Researcher: The target is a bacterial MoaD/ThiS family protein, and the sequence here may be one domain of a longer chain. Proteins of this family are small, ubiquitin-like sulfur carriers.
Target sequence: MKEAPEMSIRLHLPSRFYYLYEGRDVLDVPGKSVAECLDELVRIIPLMKKALSYASGSMDPHIKVLVNQERVGREGLARKVNDGDEIHFVLGTA
The starting binder is an antibody Fv, heavy chain (HC) then light chain (LC), each numbered straight along its own sequence.
Starting binder: VH: DVQLVESGGGLVQPGGSRKLSCSASGFTISESAMHWVRQAPEKGLEWVAYITQSGGEKYYADTVKGRFTISRDDPKNTLFLQMTSLRSEDTAMYYCVRVYYENYTELKYFWGQGTTLTVSS VL: DIVMTQATSSVPVTPGESVSISCRSSKSLQVGEDESLLYWFLQRPGQSPQLLIYRASTRASGVPDRFSGSGSGTAFTLTISRLEAEDVGVYYCMQGREPPYTFGAGTKLELK

Modelled complex:
Amino acid sequence: MKEAPEMSIRLHLPSRFYYLYEGRDVLDVPGKSVAECLDELVRIIPLMKKALSYASGSMDPHIKVLVNQERVGREGLARKVNDGDEIHFVLGTA
Amino acid sequence: DVQLVESGGGLVQPGGSRKLSCSASGFTISESAMHWVRQAPEKGLEWVAYITQSGGEKYYADTVKGRFTISRDDPKNTLFLQMTSLRSEDTAMYYCVRVYYENYTELKYFWGQGTTLTVSS
Amino acid sequence: DIVMTQATSSVPVTPGESVSISCRSSKSLQVGEDESLLYWFLQRPGQSPQLLIYRASTRASGVPDRFSGSGSGTAFTLTISRLEAEDVGVYYCMQGREPPYTFGAGTKLELK
């Protein structure tokens, strides 16, 4: 009935992999870091683990991570996030 | 309760245009990918178009590419199919289909009851 | 485009028997190591279609366990054990591997 409590991060999944999540390319997940949000994503959509090559806090380097439109720096997947933040996963070659 | 209601069908001349609508009630389409699927009289199912949840990707069957445009208006809880250059082979029942996960584990395809488009030759 | 083939168009059936419906694709539907993006739908007379099986073998919620899906790659089977009269209708396979998504032509189950 009601939406989940406001303890969530909005994930925008790579459009190239839309078939793995049946066209649902936006999800709200809990987490205090990009890595924690990815752990929850993989729990919800297990096929994303292989698609992103996600393991042990690392991910396919060809996938860019943006938090609120800013590319994450040297902290990588450990980058902290707060409720209401948005994370974009974008396939690219920068 | 929960409904998808298609509208906008009817009789149209070849070469004409028509915009189908699909209004949702009892839920919001903003969390779902959406499809149009059609079924010609006494024939099988044919996928027509697909739009992702965000609207970031749209895909079409080869038979309609360039003539049909899928779009969504999530604030109005409505899906559209704009059709142009209609042909007799476009005659069919058109279904609106919502695709979503219930409880993160249960994939659902929820179909409307359809609207009939007839393109007279 | 991926062509989906259901070679049998109609199967007369009797309640209580087991029935298998085949579907083949012109290209592999496999993703990763153990998933195939193959879906089965049932359209009962006068009704909209309903999802029975997704990812080749996962039964949709509310679908009785007498329905089972098997196969991978390019060859798939839907099996109905202990068929009931309400199971009559047209069964369609669909691939979701790549656009344009495509259906098989359908296999109709009808009572003898």
What does the binder's site look like?

Modeller: The centre is a polar loop, target E22, G23, R24 and D25, running into V26. On one side lies an aromatic stretch, Y18 to Y21; on the other, a helix offers I44 and L47. In the starting model, HC covers mostly the loop, while LC covers Y18 to L20 and reaches E22 and L47. None of this is measured at the bench: the structures are computed, and each effect is called from how well a structure prediction model rates the interface.

Researcher: Start in CDR-H2 with HC Q53->Y. Q53 pairs backbone to backbone with target G23, and its side chain H-bonds to the backbone of D25 and V26. Does this mutant bind more tightly or more loosely than the parent?

Modeller: Neither; it is predicted to bind about as well, so the parent stays. Y53 keeps the backbone pairing and rests against G23 and R24, but the side-chain H-bonds go. The aromatic surface may roughly repay the lost polar contacts.

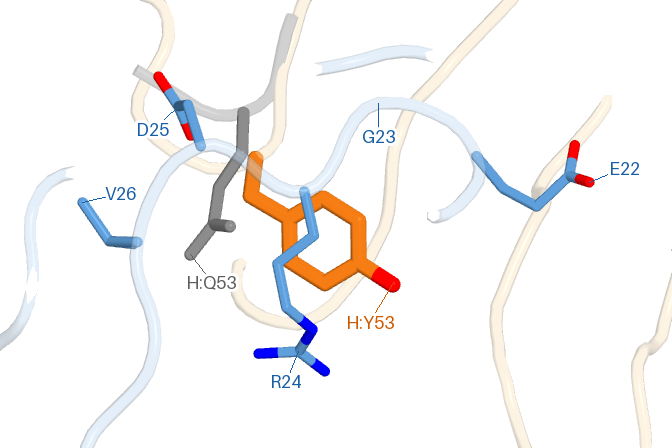
HC Q53->Y, with the old side chain gray, the new one orange and target residues E22, G23, R24, D25 and V26 blue. Each close-up shows one of several predicted models, with close polar atoms joined by dashes; a bond that most other predictions lack is treated as absent in the text.

Researcher: Now CDR-L3, with LC R97->Y. R97 only grazes target Y19. Would binding suffer?

Modeller: No, it is expected to hold steady, and the parent is unchanged. Y97 has no lasting contact with the target. Since R97 contributes little here, there is probably little to lose. Small shifts elsewhere, such as HC Y59 gaining an H-bond to target Y18 while LC P99 loses its contact there, show no clear net benefit.

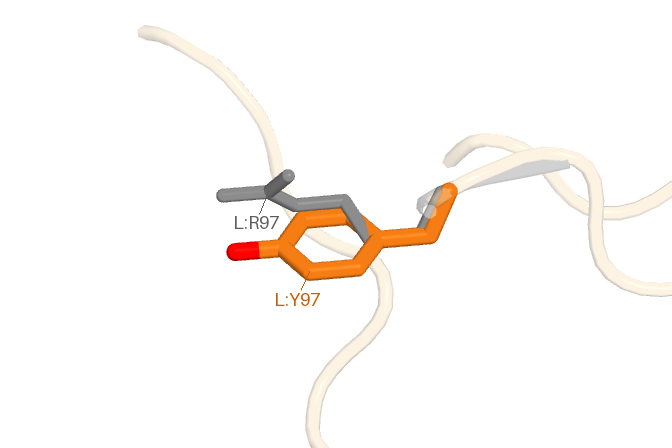
LC R97->Y, with the old binder laid onto the new pose and no target residue close enough to be drawn.

Researcher: In CDR-H3, HC Y101 lies against target E22. What is the impact of Y101->G on binding strength?

Modeller: Predicted binding strength increases, and this mutant becomes the parent. G101 makes a backbone H-bond to target R24. Nearby, HC Y104 gains a side-chain H-bond to the backbone of V26 and touches L27. These new contacts plausibly outweigh the one given up at E22.

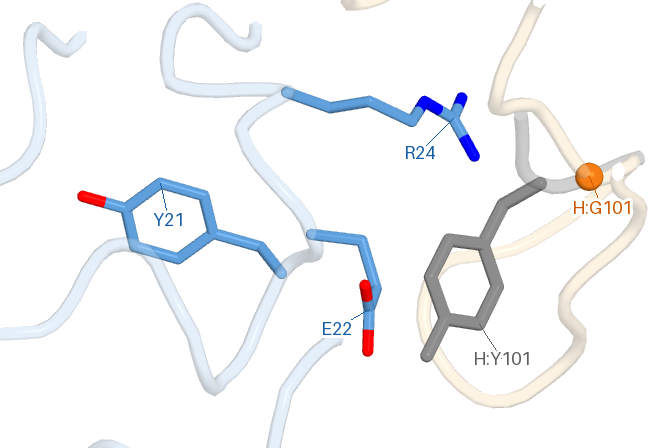
HC Y101->G, with target residues Y21, E22 and R24.

Researcher: With G101 in place, consider HC N103->D in the same loop. N103 makes a backbone H-bond to target R24. Is the mutant a tighter or a looser binder than the parent?

Modeller: Neither, by the prediction; it is about level, and the parent stays. D103 keeps the same backbone H-bond. That contact doesn't depend on the side chain, which may be why the added negative charge changes so little.

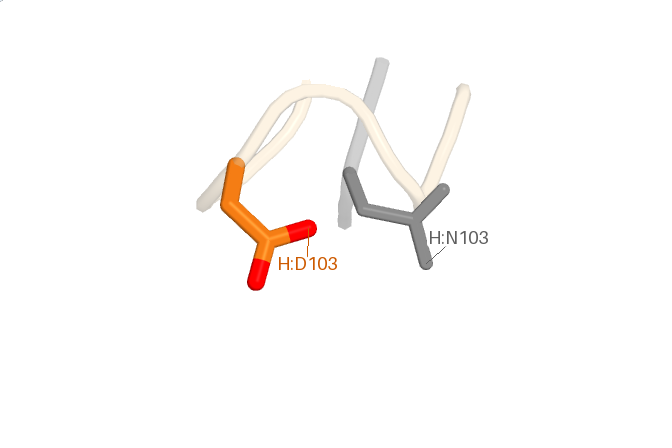
HC N103->D, with no target residue close enough to be drawn.

Researcher: Next, two CDR-H3 substitutions together: HC V99->H and HC Y104->F. V99 just brushes target E22 and R24. Y104 sits among R24, L27, I44 and I45 and H-bonds to the backbone of V26. If both were made, would binding suffer?

Modeller: No, it is predicted to stay about the same, so neither is carried forward. H99 gains an H-bond to target E22. F104 keeps its greasy surroundings and adds Y21, but has no hydroxyl with which to H-bond to V26. LC R55 also loses its H-bond to the backbone of L20. Gains and losses seem to offset, though the pair can't be separated.

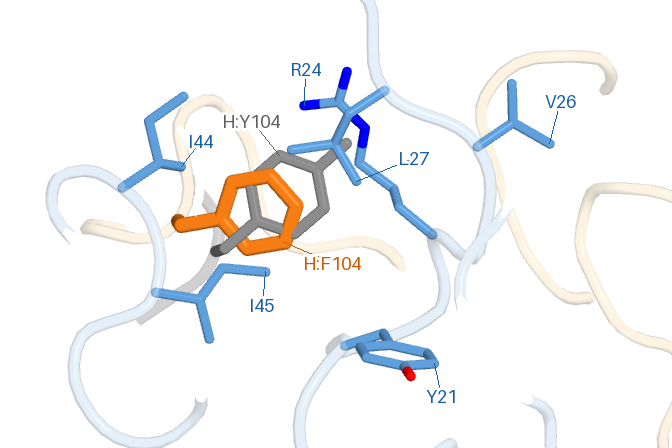
HC Y104->F, from the double mutant, with target residues Y21, R24, V26, L27, I44 and I45.

Researcher: Another pair: HC S54->P in CDR-H2 and LC E35->D in CDR-L1. S54 H-bonds to target D25 through both backbone and side chain, while E35 sits at the edge of L47. What is the impact on binding strength?

Modeller: Predicted binding strength drops sharply, and the parent stays. The model finds no pose it can trust, so there are no new contacts to read. Proline has no hydroxyl to replace serine's H-bond to D25, which may matter, but the pairing leaves each substitution's share unknown.

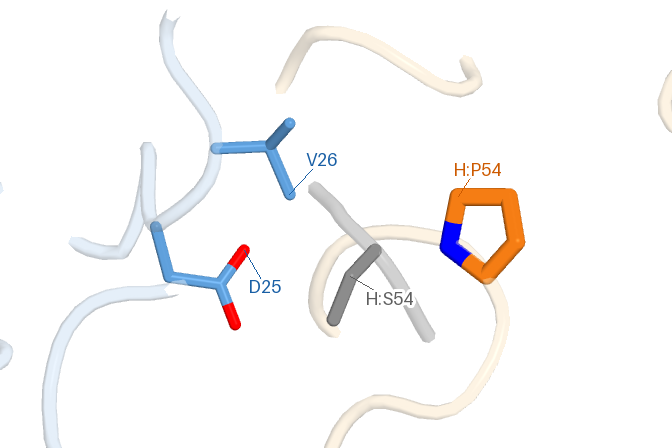
HC S54->P, with the variant laid onto the earlier design's pose and target residues D25 and V26.

Researcher: Back to HC position 53, this time Q53->R, together with HC K108->N in CDR-H3. Q53 still has its backbone pairing with target G23 and a side-chain H-bond to the backbone of D25; K108 has no steady contact. Tighter or looser than the parent?

Modeller: Looser, according to the prediction, so the parent stays. R53 keeps the G23 pairing and reaches V26, but lies close to target R10. LC R55 also ends up near R24. Positive charges facing each other are a likely cost, though K108->N came along too and its share is unknown.

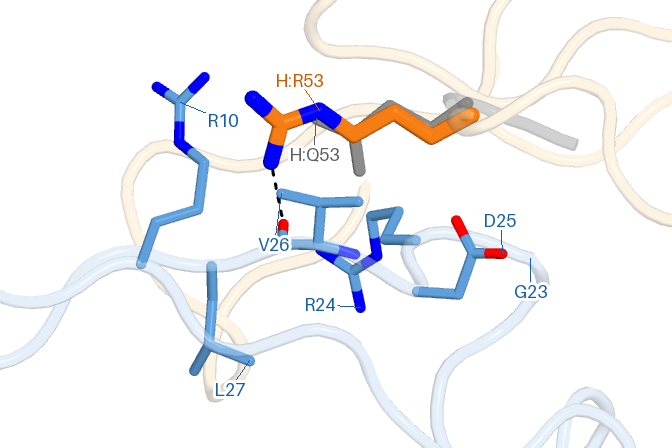
HC Q53->R, with target residues R10, G23, R24, D25, V26 and L27.

Researcher: LC R55, in CDR-L2, H-bonds through its side chain to the backbone of target L20. If R55->M were made, would binding suffer?

Modeller: Yes, severely, by the prediction, and the parent stays. Again no reliable pose emerges. Methionine is long enough to fill space, but it has neither the charge nor the H-bonding groups of arginine. As a lone substitution, this points to R55 itself as important.

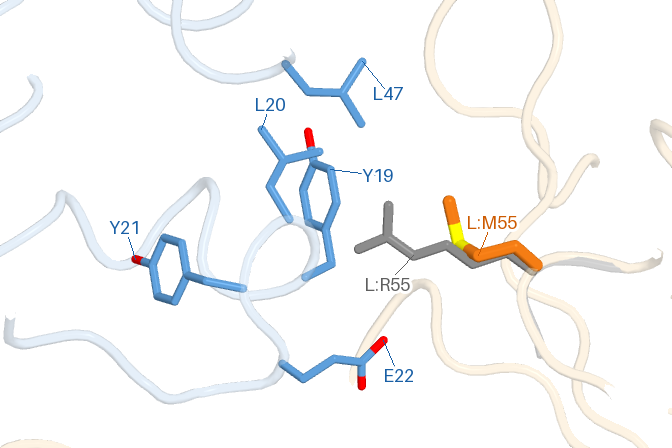
LC R55->M, with the variant laid onto the earlier design's pose and target residues Y19, L20, Y21, E22 and L47.

Researcher: In CDR-L3, LC P99 lies against target Y18. What does P99->R do to binding strength?

Modeller: It increases in the prediction, and R99 joins G101 in the new parent. R99 stays against Y18 and adds a backbone H-bond to it. The long arginine side chain probably retains the aromatic contact while the backbone supplies a polar one.

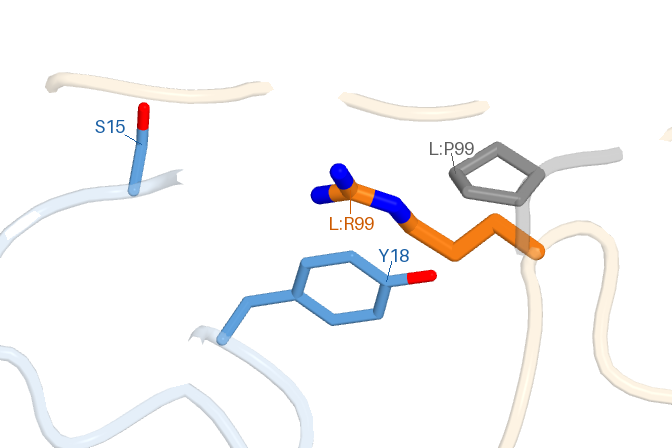
LC P99->R, with target residues S15 and Y18.

Researcher: Two HC substitutions now: Q53->K and G101->F. Q53 has its backbone pairing with target G23 and rests on R24; G101 only skims R24. Does the double mutant bind more tightly or more loosely?

Modeller: More tightly than the parent, the model predicts, so both are carried forward. K53 keeps the G23 pairing and touches V26, with no like-charge clash of the kind R53 showed. F101 covers E22 and R24, though Y104 loses its side-chain H-bonds. The added aromatic surface may help, but neither substitution can claim the gain alone.

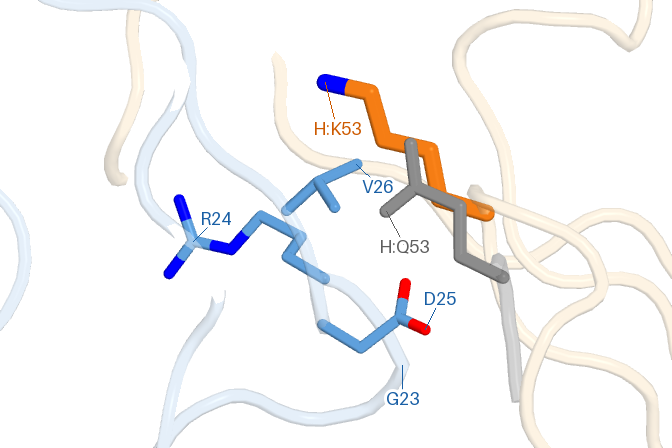
HC Q53->K, from the double mutant, with target residues G23, R24, D25 and V26.

Researcher: HC G56, also in CDR-H2, comes only marginally near target D25. Would G56->S harm binding?

Modeller: No, it is expected to hold steady, and the parent stays. S56 gains an H-bond to D25, while HC T52 loses its contact with G23. One may simply cancel the other.

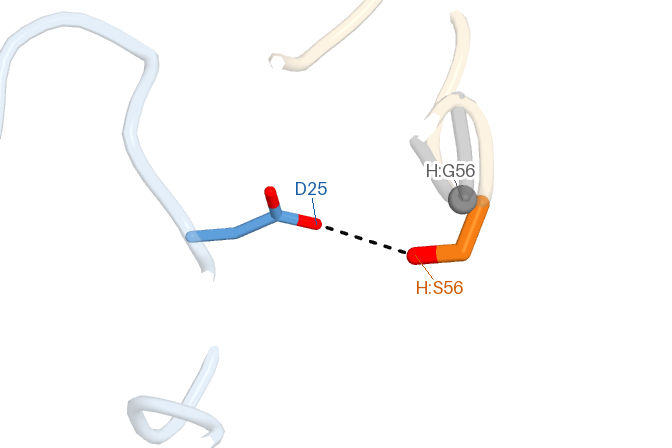
HC G56->S, with target residue D25.

Researcher: LC E35, at the fringe of target L47, comes up again, alone this time, as E35->K. What is the impact?

Modeller: Predicted binding strength decreases, so E35 stays in the parent. K35 actually makes firmer contact with L47, yet LC R55 now sits close to target R24, like charge to like. Swapping a negative charge for a positive one is the probable problem.

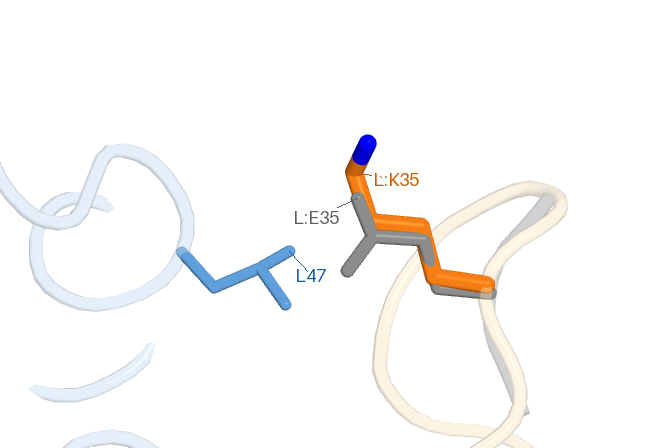
LC E35->K, with target residue L47.

Researcher: Then HC G56->A with LC Y101->Q. G56 is marginal to target D25, and LC Y101, in CDR-L3, is marginal to Y18. Tighter or looser?

Modeller: Neither; the prediction is about even, and the parent is kept. A56 is as marginal as the glycine was, and Q101 has no steady contact. Both positions lie at the edge of the interface, which fits the small effect.

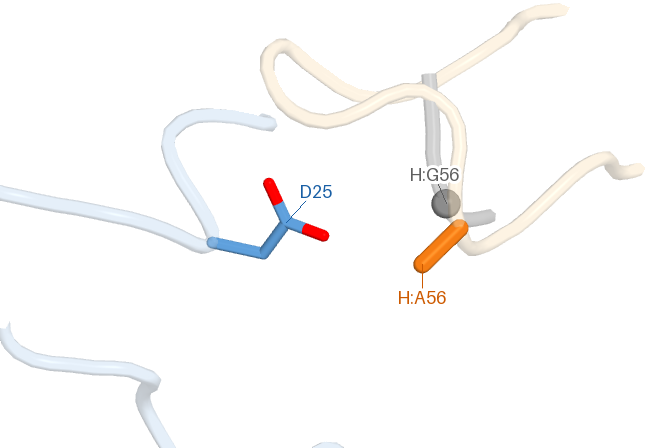
HC G56->A, from the double mutant, with target residue D25.

Researcher: Next, HC Y104->L with LC P100->S. Y104 makes a backbone H-bond to target R24 and lies against I44; P100 has no steady contact. Would binding suffer?

Modeller: No, it is predicted to improve, and both substitutions enter the parent. L104 keeps the H-bond and the I44 contact, and S100 still touches nothing steadily. Leucine suits a greasy neighbour like I44, but the contacts barely change, so they don't really explain the gain or say which substitution brings it.

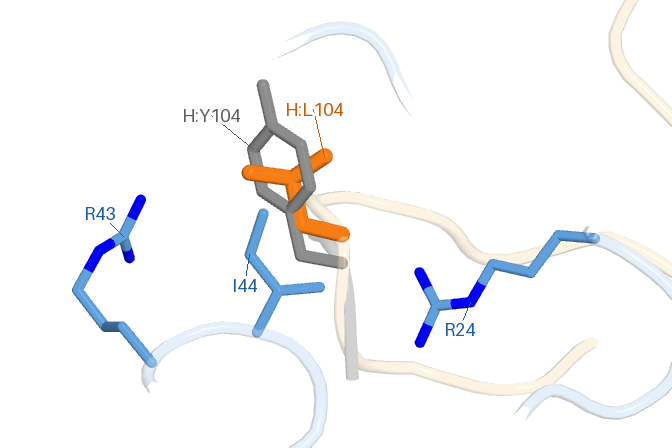
HC Y104->L, from the double mutant, with target residues R24, R43 and I44.

Researcher: And LC E98->Q in CDR-L3, where E98 is only just within reach of target Y18?

Modeller: Predicted binding strength is unaffected, and the parent stays. Q98 is equally peripheral. Removing a charge that has no close partner probably costs little.

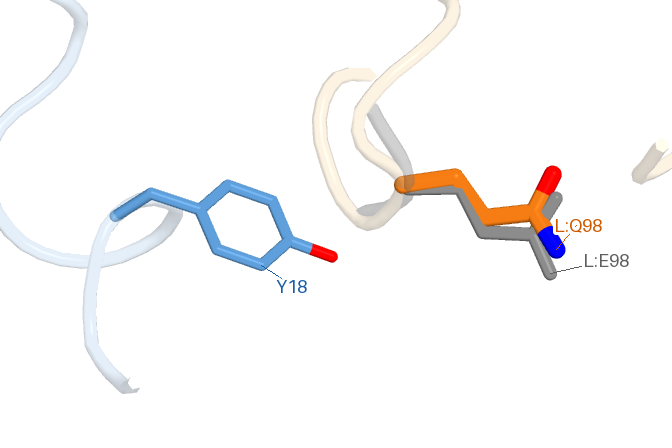
LC E98->Q, with target residue Y18.

Researcher: Which design is the overall best, then?

Modeller: The parent as it now stands, with HC K53, F101 and L104 and LC R99 and S100. It is predicted to bind far better than the starting binder.
Final binder: VH: DVQLVESGGGLVQPGGSRKLSCSASGFTISESAMHWVRQAPEKGLEWVAYITKSGGEKYYADTVKGRFTISRDDPKNTLFLQMTSLRSEDTAMYYCVRVYFENLTELKYFWGQGTTLTVSS VL: DIVMTQATSSVPVTPGESVSISCRSSKSLQVGEDESLLYWFLQRPGQSPQLLIYRASTRASGVPDRFSGSGSGTAFTLTISRLEAEDVGVYYCMQGRERSYTFGAGTKLELK
In its model, HC K53 and S54 hold the G23 to V26 stretch, F101 covers E22 and R24, and L104 meets I44. LC R55 forms a salt bridge with E22, and R99 stays on Y18. One blemish remains: HC E57 sits near D25, like charge to like.

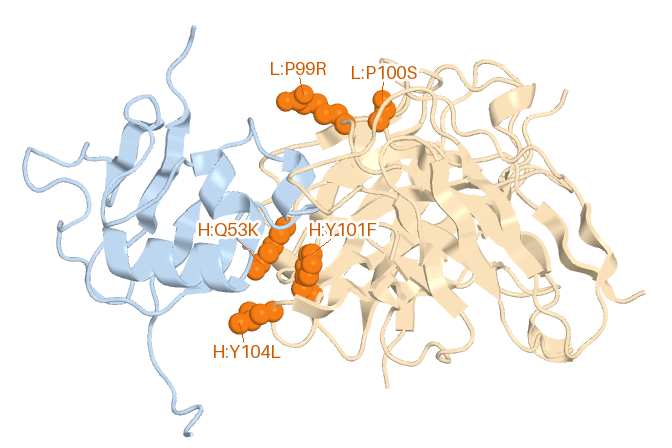
The whole final complex, with the target pale blue, the binder pale orange and the side chains that differ from the start shown as orange spheres.

Researcher: So what does this target want from a binder?

Modeller: The predictions favor a polar grip on the loop, flanked by greasy and aromatic contacts. LC 55 has the clearest demand: keep arginine, since methionine is predicted to be ruinous. At HC 54, serine's H-bonds to D25 look worth keeping, though proline was only seen alongside another substitution.

HC 53 pairs with G23 through its backbone, so several side chains fit. Tyrosine is neutral and lysine appears in a winning pair, but arginine appears in a losing one, near target R10. HC 101 is better as glycine than as tyrosine, and phenylalanine does well alongside K53. HC 104 wants a greasy side chain against I44: phenylalanine is tolerated and leucine is in a winning pair. LC 99 favors arginine over proline, against Y18.

Avoid adding positive charge near target R10 or R24, and keep LC 35 negative, since lysine there is predicted to weaken binding. The edge positions, HC 56 and LC 98, tolerate the small or polar changes seen here, so they promise less. Whether any of these designs truly binds is still unknown.